User: The target is a PKD/Chitinase domain-containing protein from Chloroflexota, possibly just one domain of it: MPNGDKFGIGDEVKVIIRVSDPDGVKLFKWGVFTQNNVAVEGGDRNCGNATECGIDEEFEAVLEGTFQVGVEAEDANGKRTIETKQIYVG

The starting binder is a nanobody, numbered sequentially along its chain: QVQLVESGGGLVQPGGSLRLSCAASGITISNAFGGWYRQAPGKQRELVARSRPYSRAKYADSVKGRFTISRDNDKSTVYLQMNSLKPEDTAVYYCNIERIGYLSGPDEESWGQGTQVTVSS

The two are predicted to dock like this:
């Protein structure tokens, strides 16, 4: 289990995503979701089959609660992988 | 079916103001990302402003401090207030509404047909 990421209302939450695949990363999609599965931030990135790809994003936490950061990556062969992490704003 | 109708474009002098509206039908915008993009002749479409459900709006550096995105969820309408307009802001402005799917769920995205903004003396 990752360390609890705890933030206060008004904090700048930094989302750092790094994806790697020796066959190349085609694209990935990401989002920050509420407990009701509503995206409060998100997007996608075309990685052009680079073996490493990522983003650095920031958002201001304006809603308290438990959020889930999720990433779905697709490699050059069409294989998909999903990773998630919880964060807390209180 | 989802339809987005932009309005409020036109011809304005440098330093002037315009307010664009994007009326959405067939979709609830309260949990959606609303955005304004623009495309000048011979250039790629670029993000101008993006309204997010529970976070601060984001703006292109070139419009920060001059443009303000807002929304009225009861009217399913997204607005772009454009102040201190410059000739460089001349473009067709497109409204975009997007819901990002939970994890592997499908995203939903819609675009308007565009409204012309011309800033000329």
């Amino acid at each position: 289990m990752p360390n609890g990421d705890k933030f206060g209302i008004g904090d700048e939450v930094k989302v750092i995503i790094r994806v790697s695949d020796p066959d190349g990363v085609k694209l990935f999609k990401w989002g920050v979701f509420t407990q009701n599965n509503v995206a409060v931030e998100g997007g996608d990135r075309n990685c052009g089959n680079a073996t490493e790809c990522g983003i650095d994003e920031e958002f201001e936490a304006v809603l308290e609660g438990t959020f889930q950061v999720g990433v779905e990556a697709e490699d050059a062969n069409g294989k998909r992988t999903i990773e998630t992490k919880q964060i807390y704003v209180g | 079916q989802v339809q987005l109708v932009e309005s409020g474009g036109g011809l304005v002098q440098p330093g002037g103001s315009l307010r664009l509206s994007c009326a959405a039908s067939g979709i609830t915008i309260s949990n959606a990302f609303g955005g304004w993009y623009r495309q000048a002749p011979g250039k790629q479409r670029e993000l101008v402003a993006r309204s997010r459900p529970y976070s601060r709006a984001k703006y292109a550096d070139s419009v920060k401090g001059r443009f303000t995105i807002s929304r009225d969820n009861d009217k399913s309408t997204v607005y772009l207030q454009m102040n201190s307009l410059k000739p460089e802001d001349t473009a067709v402005y497109y409204c975009n509404i997007e819901r990002i799917g939970y994890l592997s769920g499908p995203d939903e995205e819609s675009w308007g047909q565009g409204t012309q903004v011309t800033v000329s003396s």

Where do they meet?

Model: All structures and binding outcomes here are predictions from modeled complexes, not measurements. The site is a stretch of target strands and loops, with nonpolar residues such as F33, V38 and V40 near the acidic E41, D44, E57 and E60. The binder's CDR1 lies against target V38 to E41, its CDR2 forms salt bridges with target E41, E57 and E60, and its CDR3 reaches over target F33 toward Q68 and T84.

User: Taking the starting binder as the baseline, what impact does R52Y have on binding strength?

Model: Predicted binding strength is about the same. In CDR2, binder R52 packs against target E41 and forms a salt bridge with it. Tyrosine keeps only the packing, but binder K58 picks up a salt bridge to E41, which may compensate. The baseline stays.

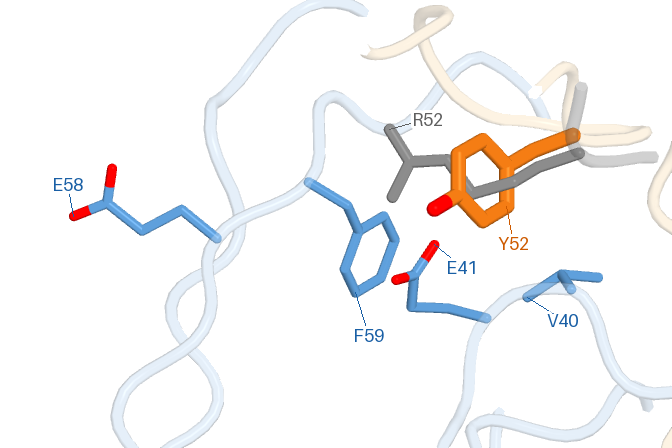
R52Y near target V40, E41, E58 and F59, with the old side chain gray, the new one orange and target residues blue. Here and below, any dashes link polar atoms that lie close in one sampled model; the text goes by what most predictions agree on, which may be fewer bonds.

User: Does R52Y together with Y102R compromise binding relative to the baseline?

Model: Yes, it is predicted to compromise it severely. Binder Y102, in CDR3, rests against target F33, N37 and Q68 and hydrogen-bonds to Q68. The variant has no reliable pose, so its contacts are unknown. Since R52Y alone is tolerated, replacing that ring with a flexible, charged arginine is the likely cause. The baseline stays.

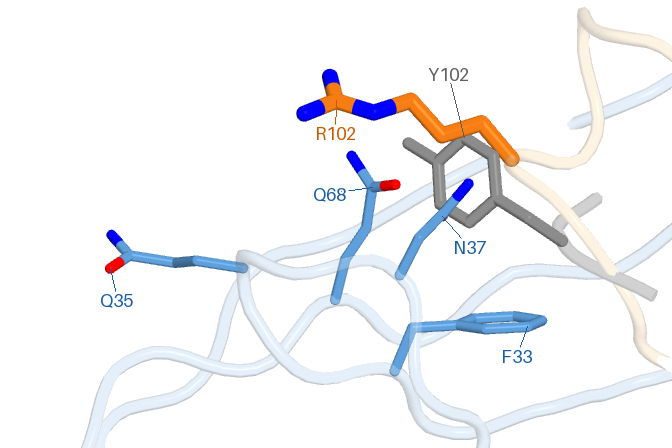
Y102R near target F33, Q35, N37 and Q68.

User: Would R50S, R52G, K58R and S104T strengthen the binder's grip?

Model: No, the predicted grip is far weaker. In the baseline, binder R50 and R52 pair with target E41, binder K58 pairs with target E57, and binder S104 only grazes the target. The variant cannot be placed with confidence. Removing both arginines from E41 is a plausible reason, but no edit is isolated, and none is kept.

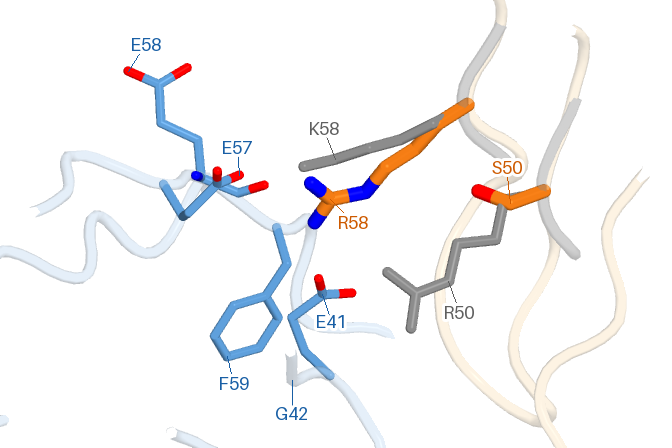
K58R and R50S, with the variant laid onto the earlier design's pose, near target E41, G42, E57, E58 and F59.

User: Is it true that Y102G would leave binding unaffected?

Model: No, predicted binding drops. Glycine has no side chain to cover target F33 and N37 or to hydrogen-bond to target Q68, and the pose becomes uncertain. This single edit suggests that the tyrosine helps anchor CDR3, so the baseline keeps it.

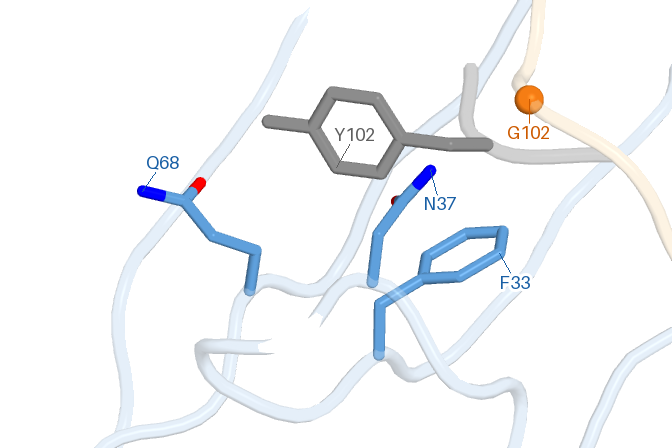
Y102G near target F33, N37 and Q68.

User: What do A57P and D107N do to the interaction?

Model: They are predicted to tighten it. Binder position 57, in CDR2, has no consistent target contact either way. In CDR3, D107 only brushes target K29, whereas N107 packs against it, and binder I100 gains contact with target F33. Shedding a negative charge may suit this acidic surface, and proline may stiffen CDR2, but their effects cannot be separated. Both enter the baseline, in which binder E98 now lies close to target D44.

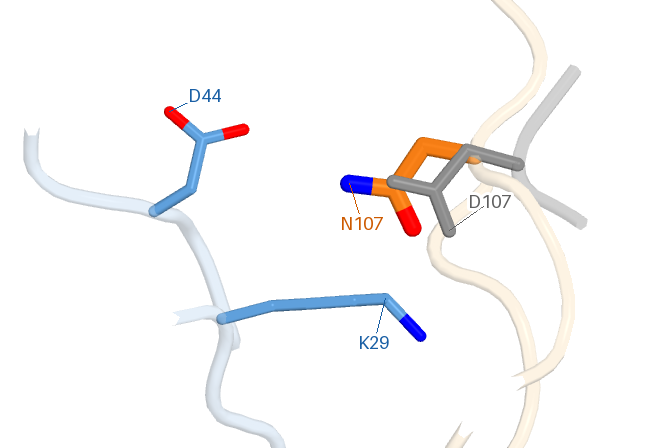
D107N near target K29 and D44.

User: Assume E98K is introduced. Is binding predicted to drop?

Model: No, it is predicted to rise. Binder E98, in CDR3, holds a negative charge beside the negative target D44, and lysine turns that pairing into a salt bridge. Swapping repulsion for attraction probably explains the gain. Binder L103 also gains packing on target F33, while binder S55 loses its hydrogen bond to the target E60 backbone. E98K joins the baseline.

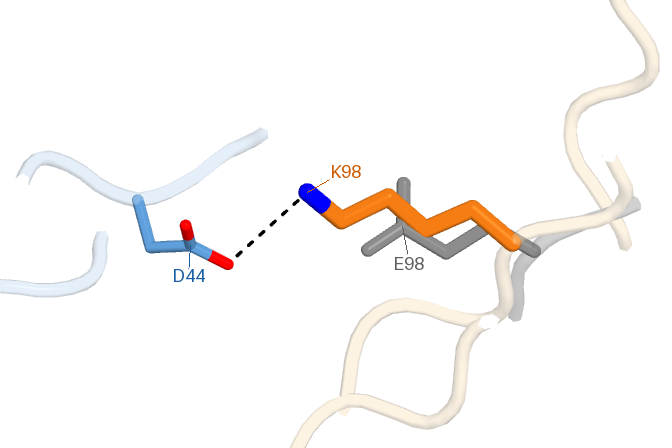
E98K near target D44.

User: On this baseline, what impact does R52Y have?

Model: Predicted binding strength is essentially unchanged. Tyrosine trades the salt bridge to target E41 for a hydrogen bond and packing. Binder R50 loses its bonds to target E41 and G42, while binder Y54 gains contacts with target T34 and V62. The gains and losses seem to cancel, and the baseline keeps R52.

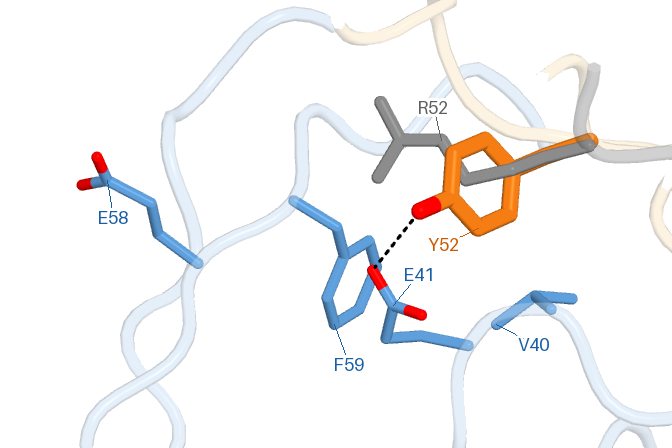
R52Y near target V40, E41, E58 and F59.

User: Does S104L compromise binding?

Model: Yes, the predictions say it does. Binder S104, in CDR3, only skims target K29, E72 and I82. Leucine packs against E72 and I82, but neighboring binder L103 loses its contact with target F33. The extra bulk may push the loop out of a better position. The edit is dropped.

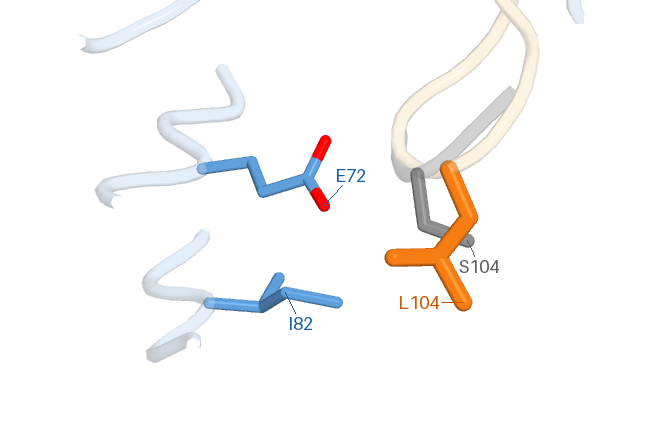
S104L near target E72 and I82.

User: Would P53V with Y102P strengthen the grip?

Model: No, the predicted grip weakens. Binder P53 lightly touches target A39, and valine makes no lasting contact. Proline at binder 102 has a backbone hydrogen bond to target K29, but gives up tyrosine's packing on target F33 and N37 and its bond to Q68. CDR1 also loses packing on target V38 and V40. The result fits a need for Y102, though P53V may contribute. Neither is kept.

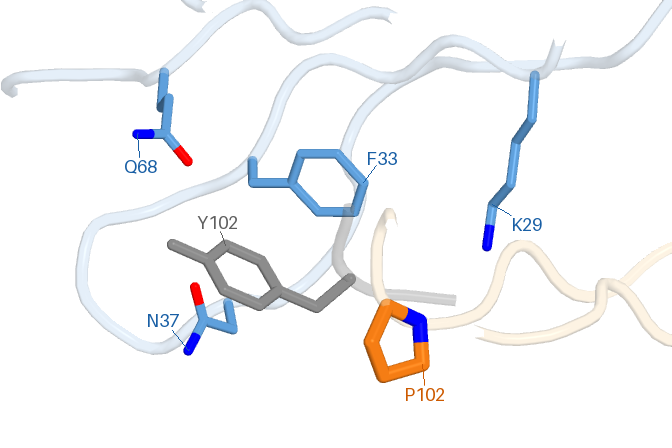
Y102P near target K29, F33, N37 and Q68.

User: Is it true that I100W would leave binding unaffected?

Model: No, binding is expected to fall. Binder I100, in CDR3, nestles against target F33, A39 and G42. Tryptophan lies over target G42, G43 and D44 instead, and binder K98 and N107 both lose their bonds to D44. The ring seems too large for the nonpolar spot and appears to crowd out those polar contacts. The baseline keeps I100.

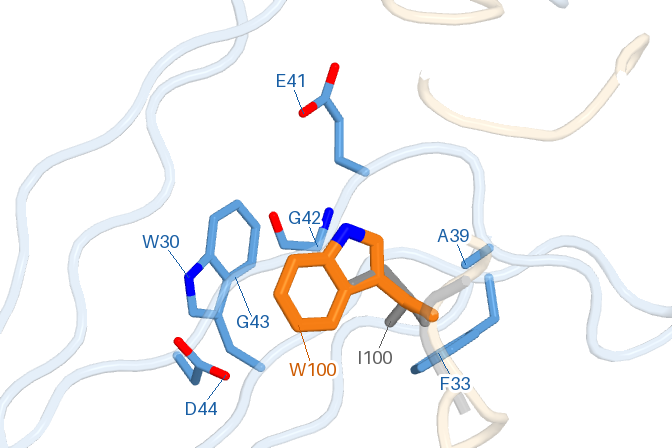
I100W near target W30, F33, A39, E41, G42, G43 and D44.

User: What does L103M do to the interaction?

Model: It is predicted to loosen it. Binder L103 packs on target F33 and T84, and its backbone hydrogen-bonds to target K29. Methionine keeps all of this and also reaches target Q68 and G70, so the contacts do not explain the loss. Its greater flexibility may carry a cost. Leucine stays.

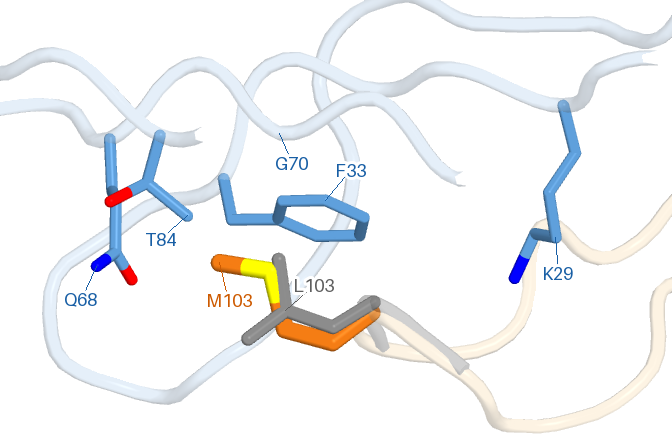
L103M near target K29, F33, Q68, G70 and T84.

User: Assume R52Y, R99F, S104G and G105E go in together. Is binding predicted to drop?

Model: No, it is predicted to rise. Binder Y52 packs on target E41, and the salt bridge to E41 passes from binder R50 and R52 to K58. In CDR3, position 99 has no stable target contact before or after, G104 gains a backbone hydrogen bond to target E72, and E105 keeps the backbone bond to target K29. R52Y alone is neutral, so the CDR3 edits probably matter, perhaps by letting the loop lie closer, but none can be singled out. All four enter the baseline.

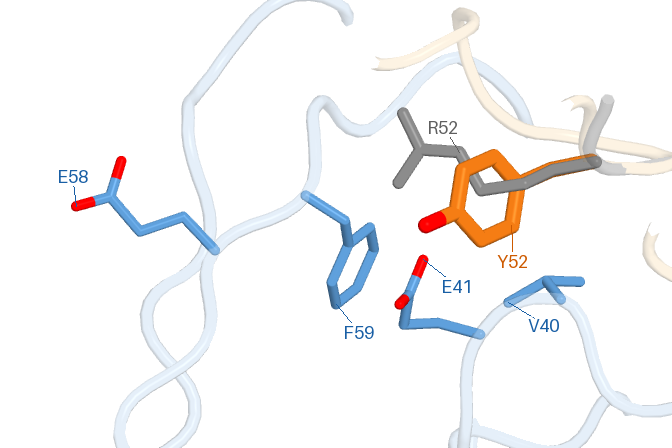
R52Y near target V40, E41, E58 and F59.

User: What impact does the binder edit F33Y have?

Model: Predicted binding strength decreases. Binder F33, in CDR1, lies along target A39, V40, E41 and G42. Tyrosine hydrogen-bonds to the backbone of E41 and G42 but packs only on E41, and binder K58 loses its salt bridge there. Accommodating the hydroxyl seems to cost more than the new bonds return. The baseline keeps phenylalanine.

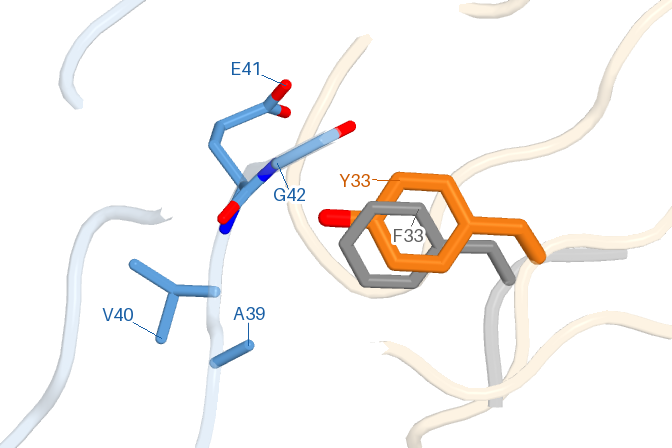
Binder F33Y near target A39, V40, E41 and G42.

User: Do N31R, F33I, Y52L and Y102F together compromise binding?

Model: Yes, predicted binding suffers. Binder R31 still packs on target V38, and binder L52 on target E41. However, binder I33 barely reaches the stretch that phenylalanine covers. Binder F102 stays on target F33 and N37 but, lacking a hydroxyl, loses target Q68. Either loss could matter, and the baseline stays.

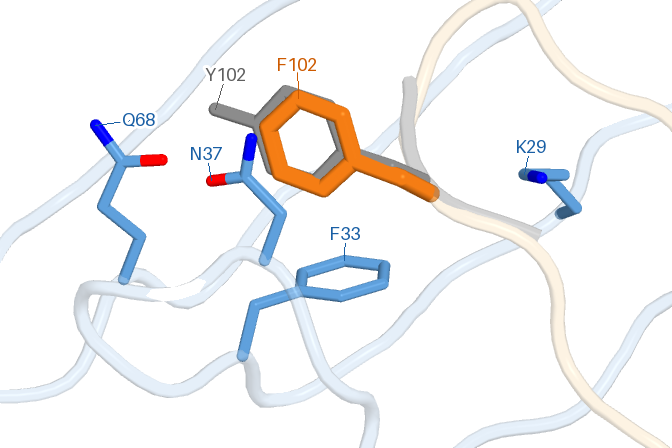
Y102F near target K29, F33, N37 and Q68.

User: Would N31L, S55I, K98E and Y102G strengthen the grip?

Model: No, the modeled grip weakens. Binder L31 keeps the contact with target V38, and binder I55 trades a hydrogen bond to the target V40 backbone for packing on target E41 and F59. Binder E98 again faces the like charge of target D44, and binder G102 keeps only its backbone bond to target K29. Earlier single edits favor K98 and Y102, so losing them could explain the drop and mask the other edits' effects. None is kept.

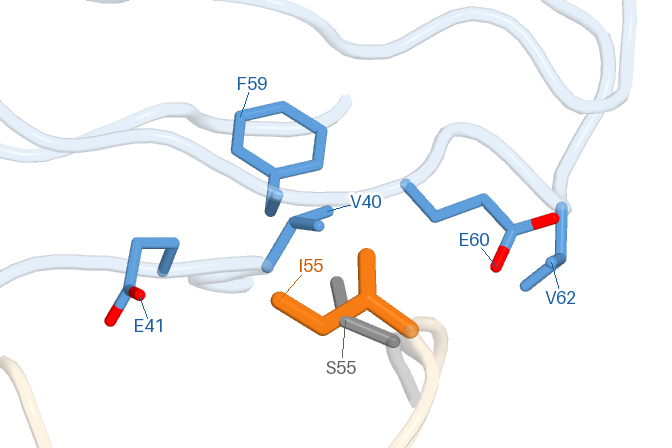
S55I near target V40, E41, F59, E60 and V62.

User: Is it true that I100V would leave binding unaffected?

Model: Yes, predicted binding is essentially unaffected. Valine still packs on target F33, A39 and G42, losing only G43. A compact, branched side chain seems to be enough here. With no clear gain, the baseline keeps I100.

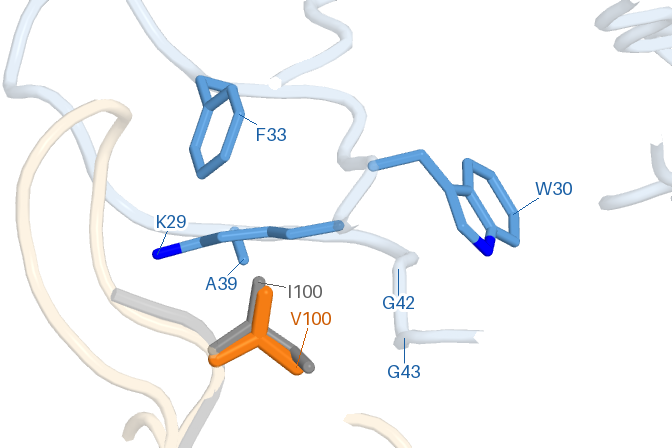
I100V near target K29, W30, F33, A39, G42 and G43.

User: What does S55I alone do to the interaction?

Model: It is predicted to tighten it. Binder S55, in CDR2, hydrogen-bonds to the target V40 backbone, whereas isoleucine packs against target V40, F59 and V62. Binder Y52 also gains a hydrogen bond to target E41. Covering that nonpolar patch appears to be worth more than serine's bond, a benefit probably hidden earlier by the accompanying edits. S55I joins the baseline.

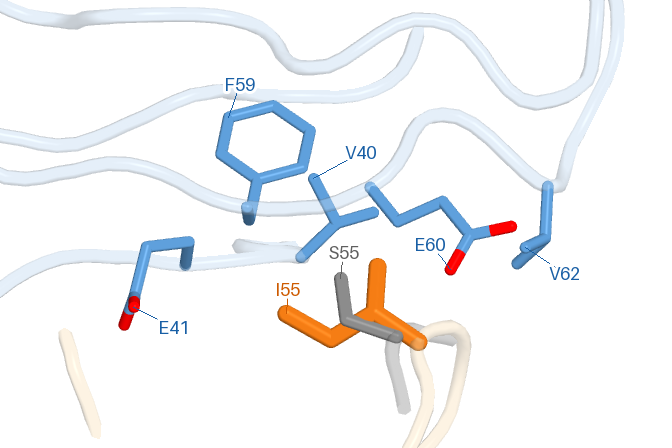
S55I near target V40, E41, F59, E60 and V62.

User: Which design is best overall?

Model: The baseline now carrying R52Y, S55I, A57P, E98K, R99F, S104G, G105E and D107N has a confidently modeled interface and is predicted to bind far better than the start: QVQLVESGGGLVQPGGSLRLSCAASGITISNAFGGWYRQAPGKQRELVARSYPYIRPKYADSVKGRFTISRDNDKSTVYLQMNSLKPEDTAVYYCNIKFIGYLGEPNEESWGQGTQVTVSS

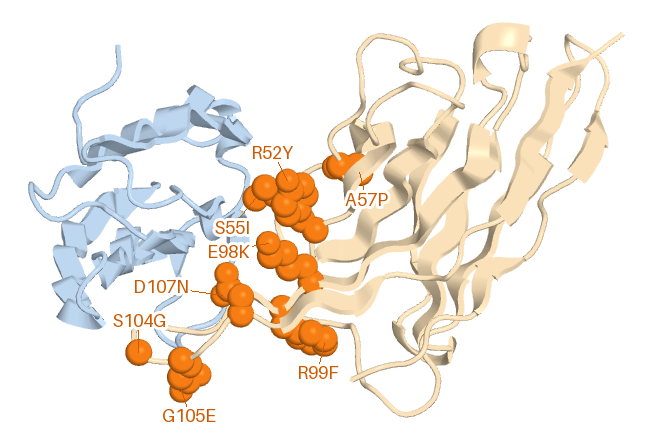
The whole final complex, with the target pale blue, the binder pale orange and the side chains that differ from the start as orange spheres.

User: What does this target want from a binder?

Model: The predictions favor well-fitted nonpolar side chains on its exposed patches. That means phenylalanine at binder 33 along target A39 to G42, isoleucine at binder 55 against target V40, F59 and V62, and isoleucine or valine at binder 100 by target F33 and A39. Binder 102 does best as tyrosine, covering target F33 and bonding to Q68, with leucine beside it at 103.

Around these, the predictions favor positive partners for the target's acids: binder K98 for D44, K58 for E41 and R56 for E60. Binder 52 can be arginine or tyrosine. A small residue at binder 104 appears to suit a CDR3 whose backbone bonds to target K29 and E72.

The predictions disfavor an acid facing target D44, loss of binder Y102 and, less certainly, stripping the positive charges around target E41. They also disfavor tyrosine at binder 33, tryptophan at 100, methionine at 103 and leucine at 104, all of which make new contacts yet lower predicted binding.